# Binder replacements against a Corynebacterium HAD family hydrolase

The target was a HAD family hydrolase from Corynebacterium: MRGLVVDYCGVLDGAEEDRRRWRKLLSAARAEGIATAILSNDPGGAGAAPIRTWLEGGYVDAVVLSGEVGAEKPSEEIFRITADRLDLPQQDLVLVDDNILNIRGAVDAGLIGIYYQQFDRAVVEITGVFGLEGEF

The starting design was a 77-residue minibinder: QKKEDLEEAFELMKILQKRLLDLIEKTKDSEYKEKVIDLYSLMNIPVFSEFRYSSDPKKIFYILDKFQEIIYEFEKQ

Predicted structure:
């Protein structure tokens, strides 16, 4: 697995402690050469500024917003667009998302799906898939 | 070889994930649905741990085979 794709709402927008841990985890993934993206069903524009701070902060390589690309989760098209943005095949991507319908769409599109419930659980799955070392 | 066996293990895991997602979509019973969602998450943890510590395809296939048996029992219900 070469690409880590993360939902924003319900995943990255939680408590400050979890956001700090996410920043550490994403930074570690990027340091190991793992491509990273936020993929959100979001209109874009000024309201997406909180999402874009993750790109500006250097925590992800890309931000894909449904309203900006004209496709949305769980459609295969937005997973293809995301894969193209990361210059990876769809089958090399892992989606982390708290919406089970989006996980279904991702698996149907050839991604690995990690169903997000809480950071402590998801970090075990993510570090295992990518072979990441360290405490997060 | 080991690389090819690990790729086969990932493909089997994806197949099992799809079977669990089919159960989630099919069921109308909220308690059963929650159990299948929990099983989906639980299946991932031992497999990813084995990849992290040993990357032994035989151990990974053993774990996945046990989950396949559990999934089958859920599908019968």
């Amino acid at each position: 697995m070469r690409g880590l794709v993360v939902d924003y709402c319900g995943v990255l927008d939680g408590a400050e402690e979890d956001r700090r841990r996410w920043r550490k985890l994403l930074s570690a993934a990027r340091a190991e050469g793992i491509a990273t993206a936020i993929l959100s069903n979001d209109p874009g524009g000024a309201g997406a500024a909180p999402i874009r701070t993750w790109l500006e902060g250097g925590y992800v390589d890309a931000v894909v917003l449904s309203g900006e690309v004209g496709a949305e989760k769980p459609s295969e098209e937005i997973f293809r667009i995301t894969a193209d943005r990361l210059d990876l095949p769809q089958q090399d991507l892992v989606l982390v998302d708290d919406n089970i319908l989006n996980i279904r769409g991702a698996v149907d599109a050839g991604l690995i799906g990690i169903y997000y419930q809480q950071f402590d659980r998801a970090v075990v799955e993510i570090t295992g898939v990518f072979g990441l070392e360290g405490e997060f | 070889q080991k690389k090819e066996d690990l790729e086969e293990a990932f493909e089997l895991m994806k197949i099992l994930q799809k079977r669990l997602l089919d159960l989630i979509e099919k069921t109308k019973d909220s308690e059963y649905k929650e159990k299948v969602i929990d099983l989906y998450s639980l299946m991932n943890i031992p497999v990813f741990s084995e990849f992290r510590y040993s990357s032994d395809p035989k151990k990974i296939f053993y774990i996945l085979d046990k989950f396949q048996e559990i999934i089958y029992e859920f599908e019968k219900q």

None of these binders was made or tested, so all structures and binding effects are predictions.

## Step 1: leucine 21 to phenylalanine, asparagine 44 to arginine

As a result of these two binder replacements, much predicted affinity was lost. In the binder's first helix, Leu21 had nestled among target Ile100, Ile103, Arg104 and Val107; in its second, Asn44 had hydrogen-bonded to target Glu125. The variant could not be placed reliably, so crowding by the larger side chains was only a possible explanation.

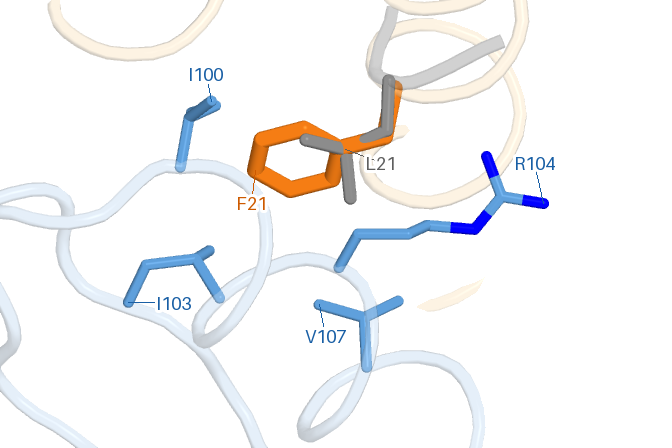
Binder leucine 21 to phenylalanine, with the old side chain gray, the new one orange, and target Ile100, Ile103, Arg104 and Val107 blue. These views use one predicted model apiece and draw its polar contacts as dashes; a bond that most other predictions lack is treated as absent in the text.

## Step 2: phenylalanine 48 to leucine, phenylalanine 51 to isoleucine

This variant's predicted grip was about as tight as before, and the starting design was retained. Leu48 kept the phenylalanine's contact with target Val129 but not with Gly128, suggesting that the ring was dispensable. Neither residue at binder position 51 engaged the target consistently.

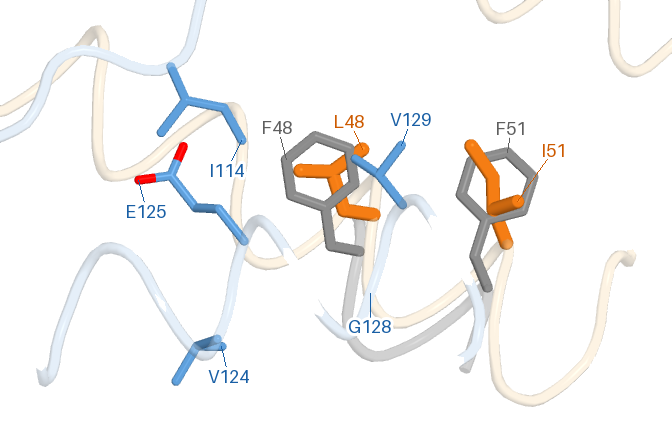
Phenylalanine 48 to leucine and phenylalanine 51 to isoleucine, with target Gly128 and Val129.

## Step 3: lysine 18 to arginine, glutamate 25 to arginine

With this pair, the binder was predicted to hold the target less firmly. Arg18 traded packing against target Val107 and Asp108 for a salt bridge to that aspartate. Arg25 reached target Leu101, but put a positive charge beside target Arg104, formerly Glu25's salt-bridge partner. That repulsion plausibly outweighed the new contacts.

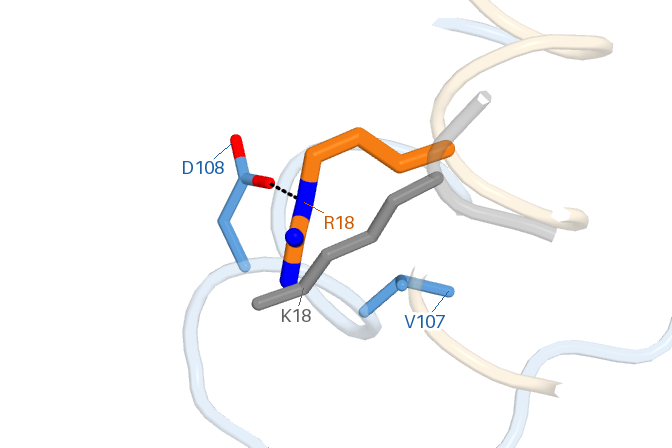
Lysine 18 to arginine, with target Val107 and Asp108.

## Step 4: methionine 13 to histidine, serine 41 to alanine

The prediction here was a better binder, and both replacements were carried forward. Met13 had only grazed target Ile112, and His13 made no lasting contact. Ser41 had skimmed target Tyr115, Arg121 and Glu125, whereas Ala41 settled against the glutamate. Alanine also favors helices, though neither replacement was tried alone.

Elsewhere, binder Gln17 and Ile37 gained packing against target Val107 and Arg121, respectively. Binder Tyr40 lost its contact with target Tyr115, and Asn44 its hydrogen bond to target Glu125.

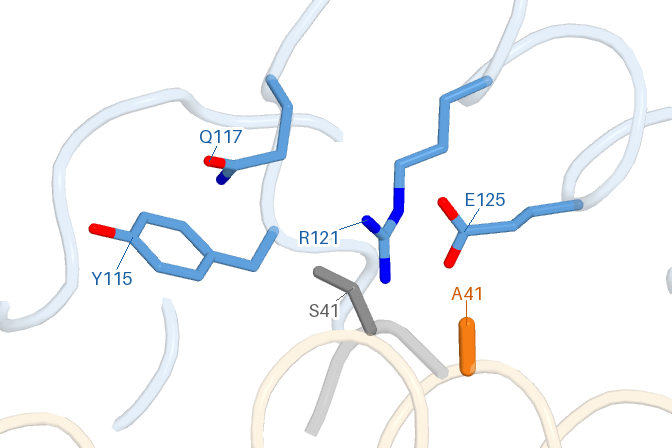
Serine 41 to alanine, with target Tyr115, Arg121 and Glu125.

## Step 5: lysine 18 to asparagine, glutamate 25 to tryptophan, isoleucine 45 to histidine, arginine 52 to leucine

When these entered the best design so far, predicted binding was greatly weakened, and no dependable complex emerged. Lys18 and Glu25 had formed salt bridges with target Asp108 and Arg104. Ile45 had rested on target Glu125 and Gly128, while Arg52 had hydrogen-bonded to the target backbone at Gly128 and Val129. Both helices probably lost anchors.

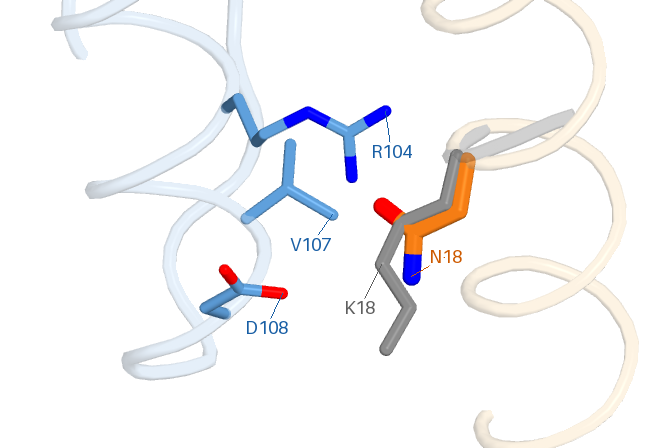
Lysine 18 to asparagine, overlaid on the earlier pose, with target Arg104, Val107 and Asp108.

## Step 6: lysine 14 to tryptophan, aspartate 22 to tryptophan

For this variant, modelled binding deteriorated. Lys14 had hardly engaged the target, whereas Trp14 packed against target Val107 and hydrogen-bonded to its backbone. Trp22, however, found no steady partner, and losing Asp22's salt bridge to target Arg104 may have cost more than Trp14 supplied.

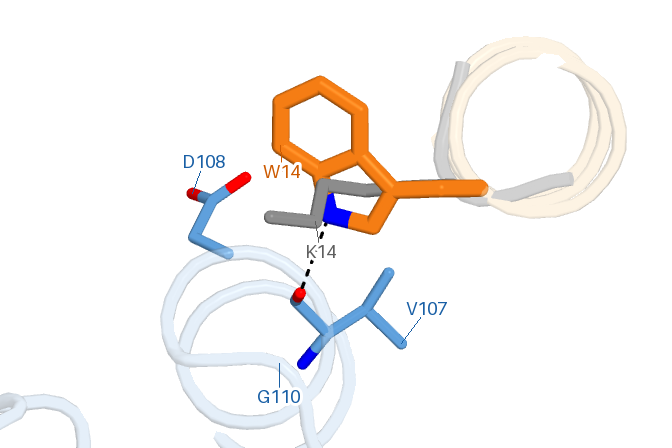
Lysine 14 to tryptophan, with target Val107, Asp108 and Gly110.

## Step 7: leucine 21 to glutamine, aspartate 22 to glutamate, glutamate 25 to methionine, isoleucine 37 to tyrosine

These replacements cost a great deal of predicted affinity and left the binder's placement uncertain. Leu21 had covered target Ile100 and Ile103, both acids had paired with target Arg104, and Ile37 had lain against target Tyr115, Gln117 and Arg121. Putting polar glutamine on a hydrophobic patch was one of several possible causes.

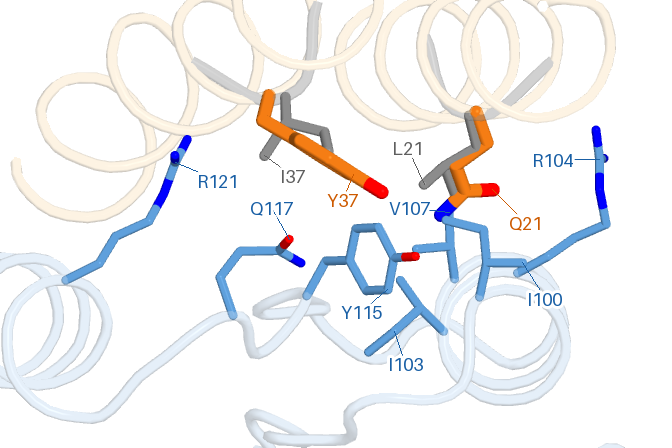
Isoleucine 37 to tyrosine and leucine 21 to glutamine, overlaid on the earlier pose, with target Ile100, Ile103, Tyr115 and Arg121.

## Step 8: glutamine 17 to tyrosine, isoleucine 24 to leucine, isoleucine 37 to tyrosine, alanine 41 to histidine

The variant's computed grip was far looser, with no trustworthy pose. Gln17 had touched target Val107, Ile24 and Ile37 had shared target Tyr115, and Ala41 had sat against target Glu125. The new rings may have been too bulky for this face.

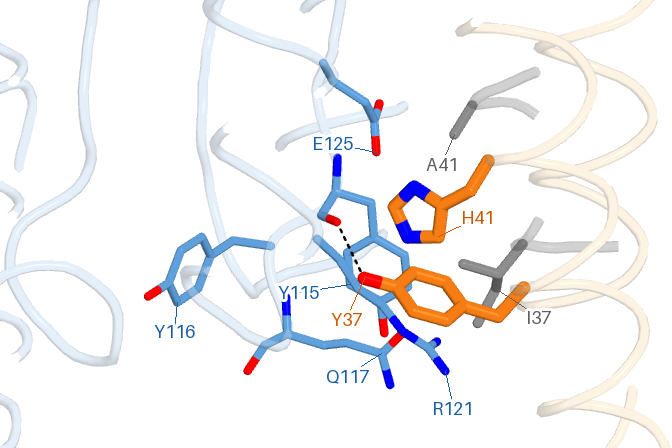
Isoleucine 37 to tyrosine and alanine 41 to histidine, with target Tyr115, Arg121 and Glu125.

## Step 9: tyrosine 40 to histidine, alanine 41 to proline, phenylalanine 48 to serine, proline 57 to alanine

With these, the modelled binder held the target much less firmly. His40 only brushed the surface where Tyr40 had hydrogen-bonded to the backbone of target Gly113. Ser48 kept target Val129 but lost Ile112. Pro41 still met target Glu125, although proline may have strained the second helix. Binder position 57 had no stable contact either way.

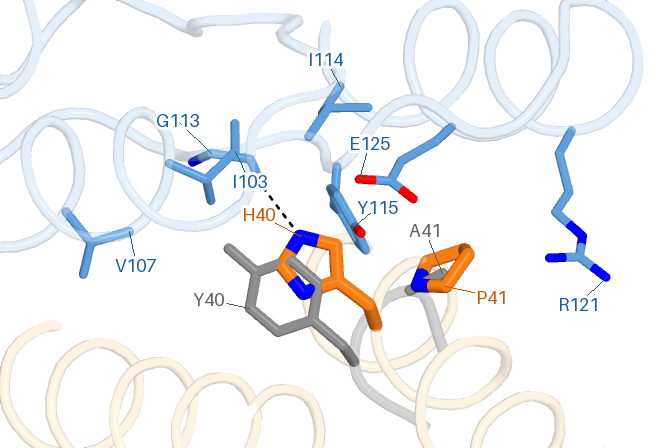
Tyrosine 40 to histidine and alanine 41 to proline, with target Gly113, Tyr115 and Glu125.

## Step 10: leucine 21 to valine, isoleucine 24 to leucine, glutamate 25 to aspartate, isoleucine 45 to methionine

The prediction was a far worse binder with no well-defined placement. Binder Leu21, Ile24 and Glu25 had all contacted target Ile100, while Ile45 had met target Glu125 and Gly128. Each replacement was chemically conservative, suggesting that reach and branching mattered as well as polarity.

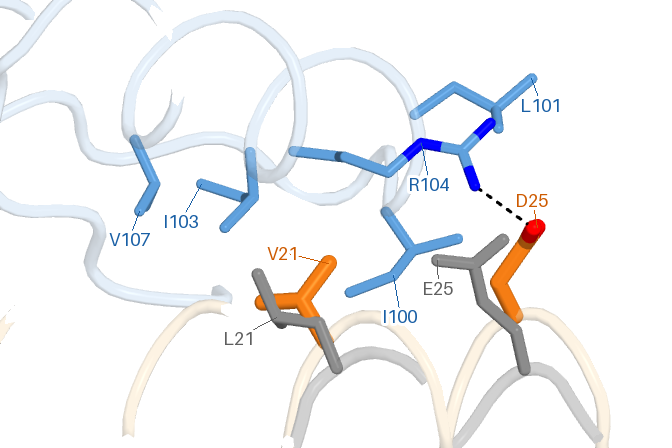
Leucine 21 to valine and glutamate 25 to aspartate, with target Ile100, Ile103 and Arg104.

## Step 11: lysine 18 to arginine, aspartate 38 to proline

Introducing this pair into the best design so far weakened predicted binding. Arg18 preserved the salt bridge to target Asp108 but approached the like charge of target Arg104. Pro38 packed against target Arg121, which lost its salt bridges to both binder Asp38 and Glu34. Charge pairing apparently suffered at both sites.

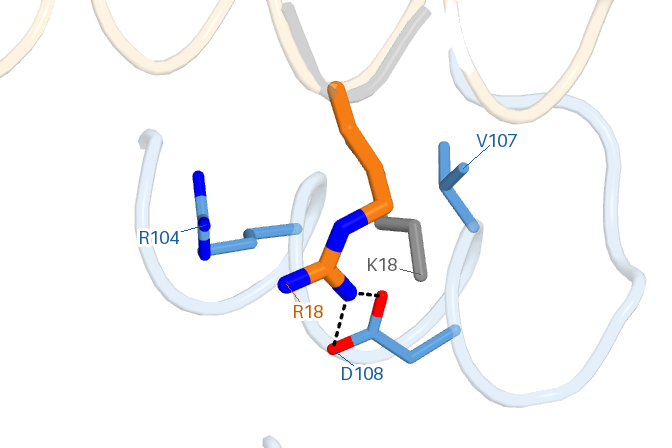
Lysine 18 to arginine, with target Arg104, Val107 and Asp108.

## Step 12: tyrosine 32 to leucine, phenylalanine 48 to methionine

For this variant, predicted binding improved greatly, and both replacements were kept. Met48 retained contact with target Ile112 and Val129 and also reached target Met1. Binder Gln17 and Asn44 gained hydrogen bonds to the backbone of target Gly113, and binder Phe10 met target Gln91.

Flexible methionine may have let the helices seat better. Binder position 32 had no steady contact before or after, but an indirect contribution from Leu32 could not be excluded.

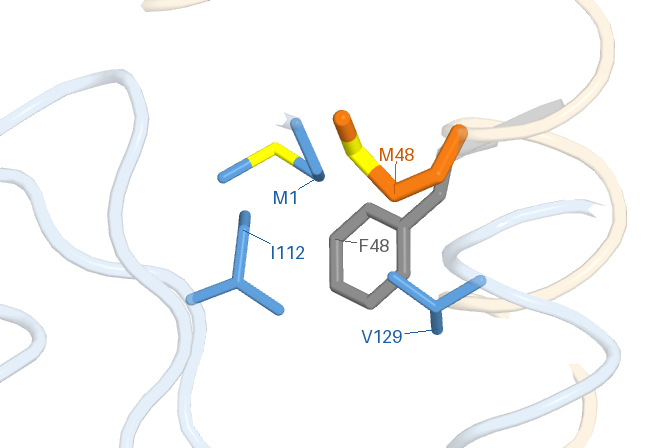
Phenylalanine 48 to methionine, with target Met1, Ile112 and Val129.

## Step 13: glutamine 17 to asparagine, glutamate 25 to aspartate

As a result of these replacements, computed affinity fell sharply. Asn17 still touched target Val107, but both it and binder Asn44 lacked the hydrogen bonds to target Gly113. Asp25 scarcely reached target Ile100 and lost the salt bridge to target Arg104. Each side chain was one methylene shorter, probably too short for its partner.

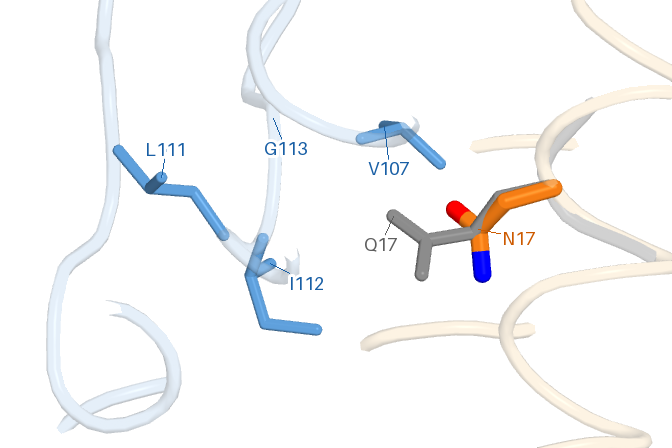
Glutamine 17 to asparagine, with target Val107 and Gly113.

## Step 14: glutamate 25 to tyrosine, glutamate 34 to serine, alanine 41 to histidine, arginine 52 to histidine

This variant's predicted grip was much looser, and its pose was unresolved. The glutamates had paired with target Arg104 and Arg121, while Arg52 had bonded to the backbone of target Val129 and leaned on Phe130. Losing those links, or crowding target Glu125 with His41, could have been responsible.

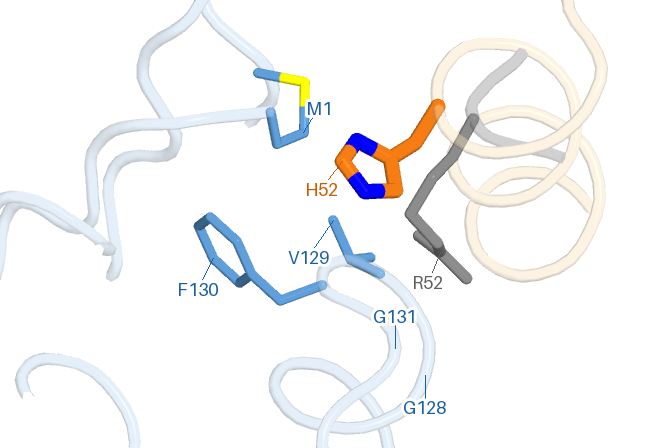
Arginine 52 to histidine, overlaid on the earlier pose, with target Val129 and Phe130.

## Step 15: aspartate 5 to glutamate, lysine 14 to arginine, glutamine 17 to lysine, methionine 48 to alanine

With this set, the binder was expected to hold less firmly. Arg14 hydrogen-bonded to the target backbone at Val107 instead of Asp108, and binder position 5 remained without a steady partner. The likelier costs were Lys17 losing the bond to target Gly113 and Ala48 no longer reaching target Met1 and Ile112.

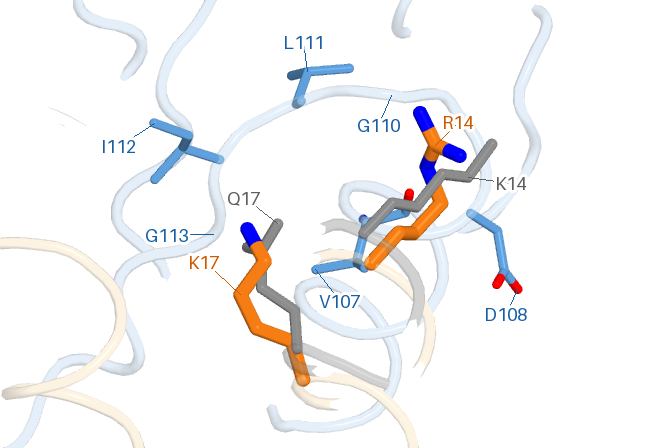
Glutamine 17 to lysine and lysine 14 to arginine, with target Val107, Asp108 and Gly113.

## Step 16: phenylalanine 10 to asparagine, glutamine 17 to tryptophan, isoleucine 24 to methionine, alanine 41 to lysine

The computed result was a far worse binder lacking a credible pose. Phe10 had contacted target Gln91 and Gly110, and Ile24 target Ile100 and Tyr115. Tryptophan and lysine perhaps overfilled the spaces where Gln17 had met target Gly113 and Ala41 target Glu125.

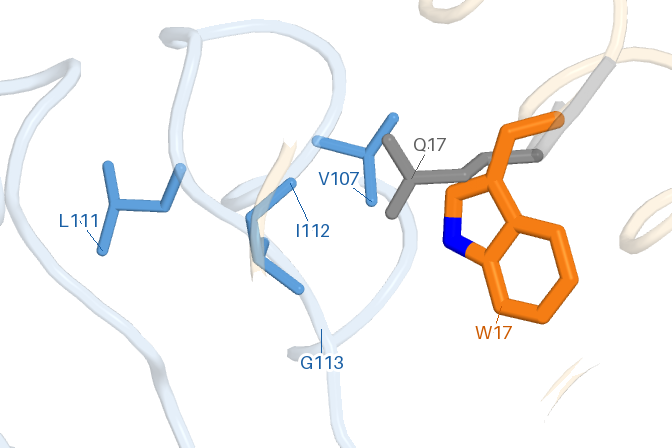
Glutamine 17 to tryptophan, overlaid on the earlier pose, with target Val107, Ile112 and Gly113.

## Step 17: phenylalanine 10 to threonine, aspartate 38 to glutamate, isoleucine 45 to tyrosine, methionine 48 to aspartate

Added to the best design so far, these severely weakened predicted binding. Thr10 lost the packing against target Gln91 and Gly110, Glu38 the salt bridge to target Arg121, and Tyr45 the contact with target Gly128. Asp48 kept none of methionine's contacts, probably because a charge suited the hydrophobic patch at target Ile112 and Val129 poorly.

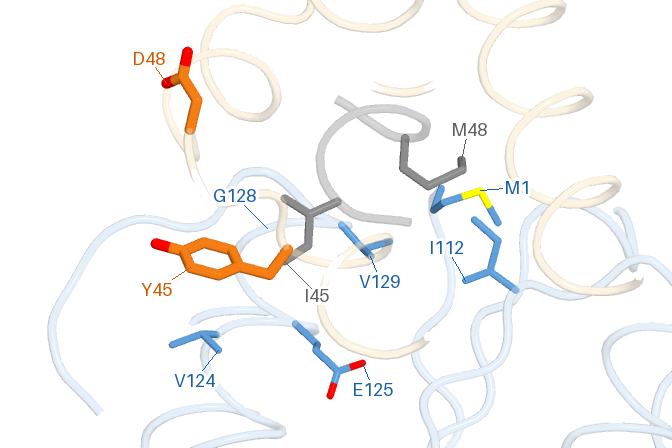
Isoleucine 45 to tyrosine and methionine 48 to aspartate, with target Ile112, Gly128 and Val129.

## Step 18: phenylalanine 10 to arginine, lysine 18 to glutamine, tyrosine 40 to phenylalanine, lysine 58 to glutamate

For this variant, modelled binding improved, and all four replacements were kept. Gln18 exchanged the salt bridge to target Asp108 for a hydrogen bond and added a backbone hydrogen bond with target Arg104. Phe40 gave up tyrosine's hydrogen bond to target Gly113 but extended its packing to target Ile103 and Tyr115. Binder Gln17 also gained contact with target Ile112.

Arg10 lost the phenylalanine's contacts, and binder position 58 had no steady ones either way. Broader hydrophobic packing and less positive charge near target Arg104 were plausible benefits, but no replacement was isolated.

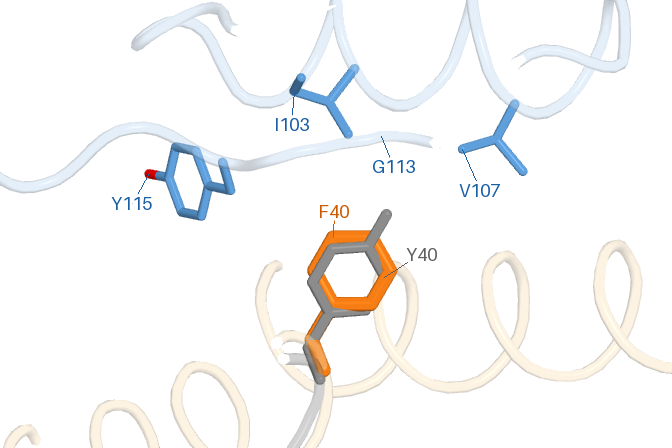
Tyrosine 40 to phenylalanine, with target Ile103, Gly113 and Tyr115.

## The resulting design and what the predictions favored

Step 18 gave the best design overall, predicted to bind far better than the start: QKKEDLEEARELHKILQQRLLDLIEKTKDSELKEKVIDLFALMNIPVMSEFRYSSDPEKIFYILDKFQEIIYEFEKQ

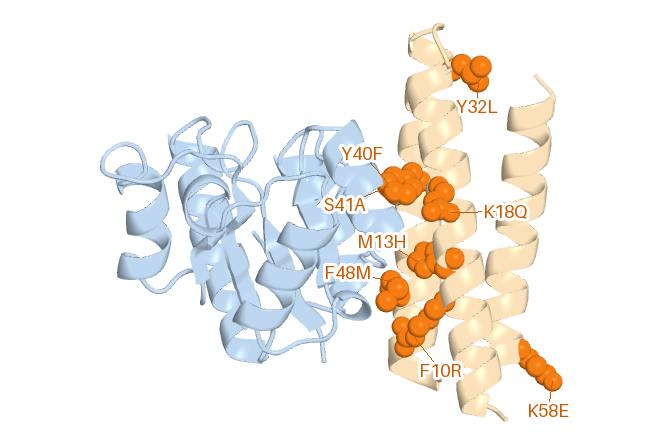
The final complex, with the target pale blue, the binder pale orange and side chains that differ from the start as orange spheres.

Because replacements always came in groups, preferences at single positions were inferences. At the center, the predictions favored hydrophobic side chains of the right shape: Leu21 against target Ile100, Ile103 and Val107, Ile37 and Phe40 against target Tyr115, Ile45 against target Val124, and Met48 against target Ile112 and Val129. Small Ala41 suited the spot facing target Glu125.

Among polar contacts, they favored binder Gln17 and Asn44 bonding to the backbone of target Gly113, Gln18 to target Asp108, and Arg52 to the backbone of target Val129. They also favored acids facing the target's arginines, with binder Asp22 and Glu25 at Arg104, and binder Glu34 and Asp38 at Arg121.

The predictions disfavored designs with extra positive charge near target Arg104, shortened side chains at binder positions 17, 21 or 25, bulk at 41, a small or charged residue at 48, or a new proline in the second helix.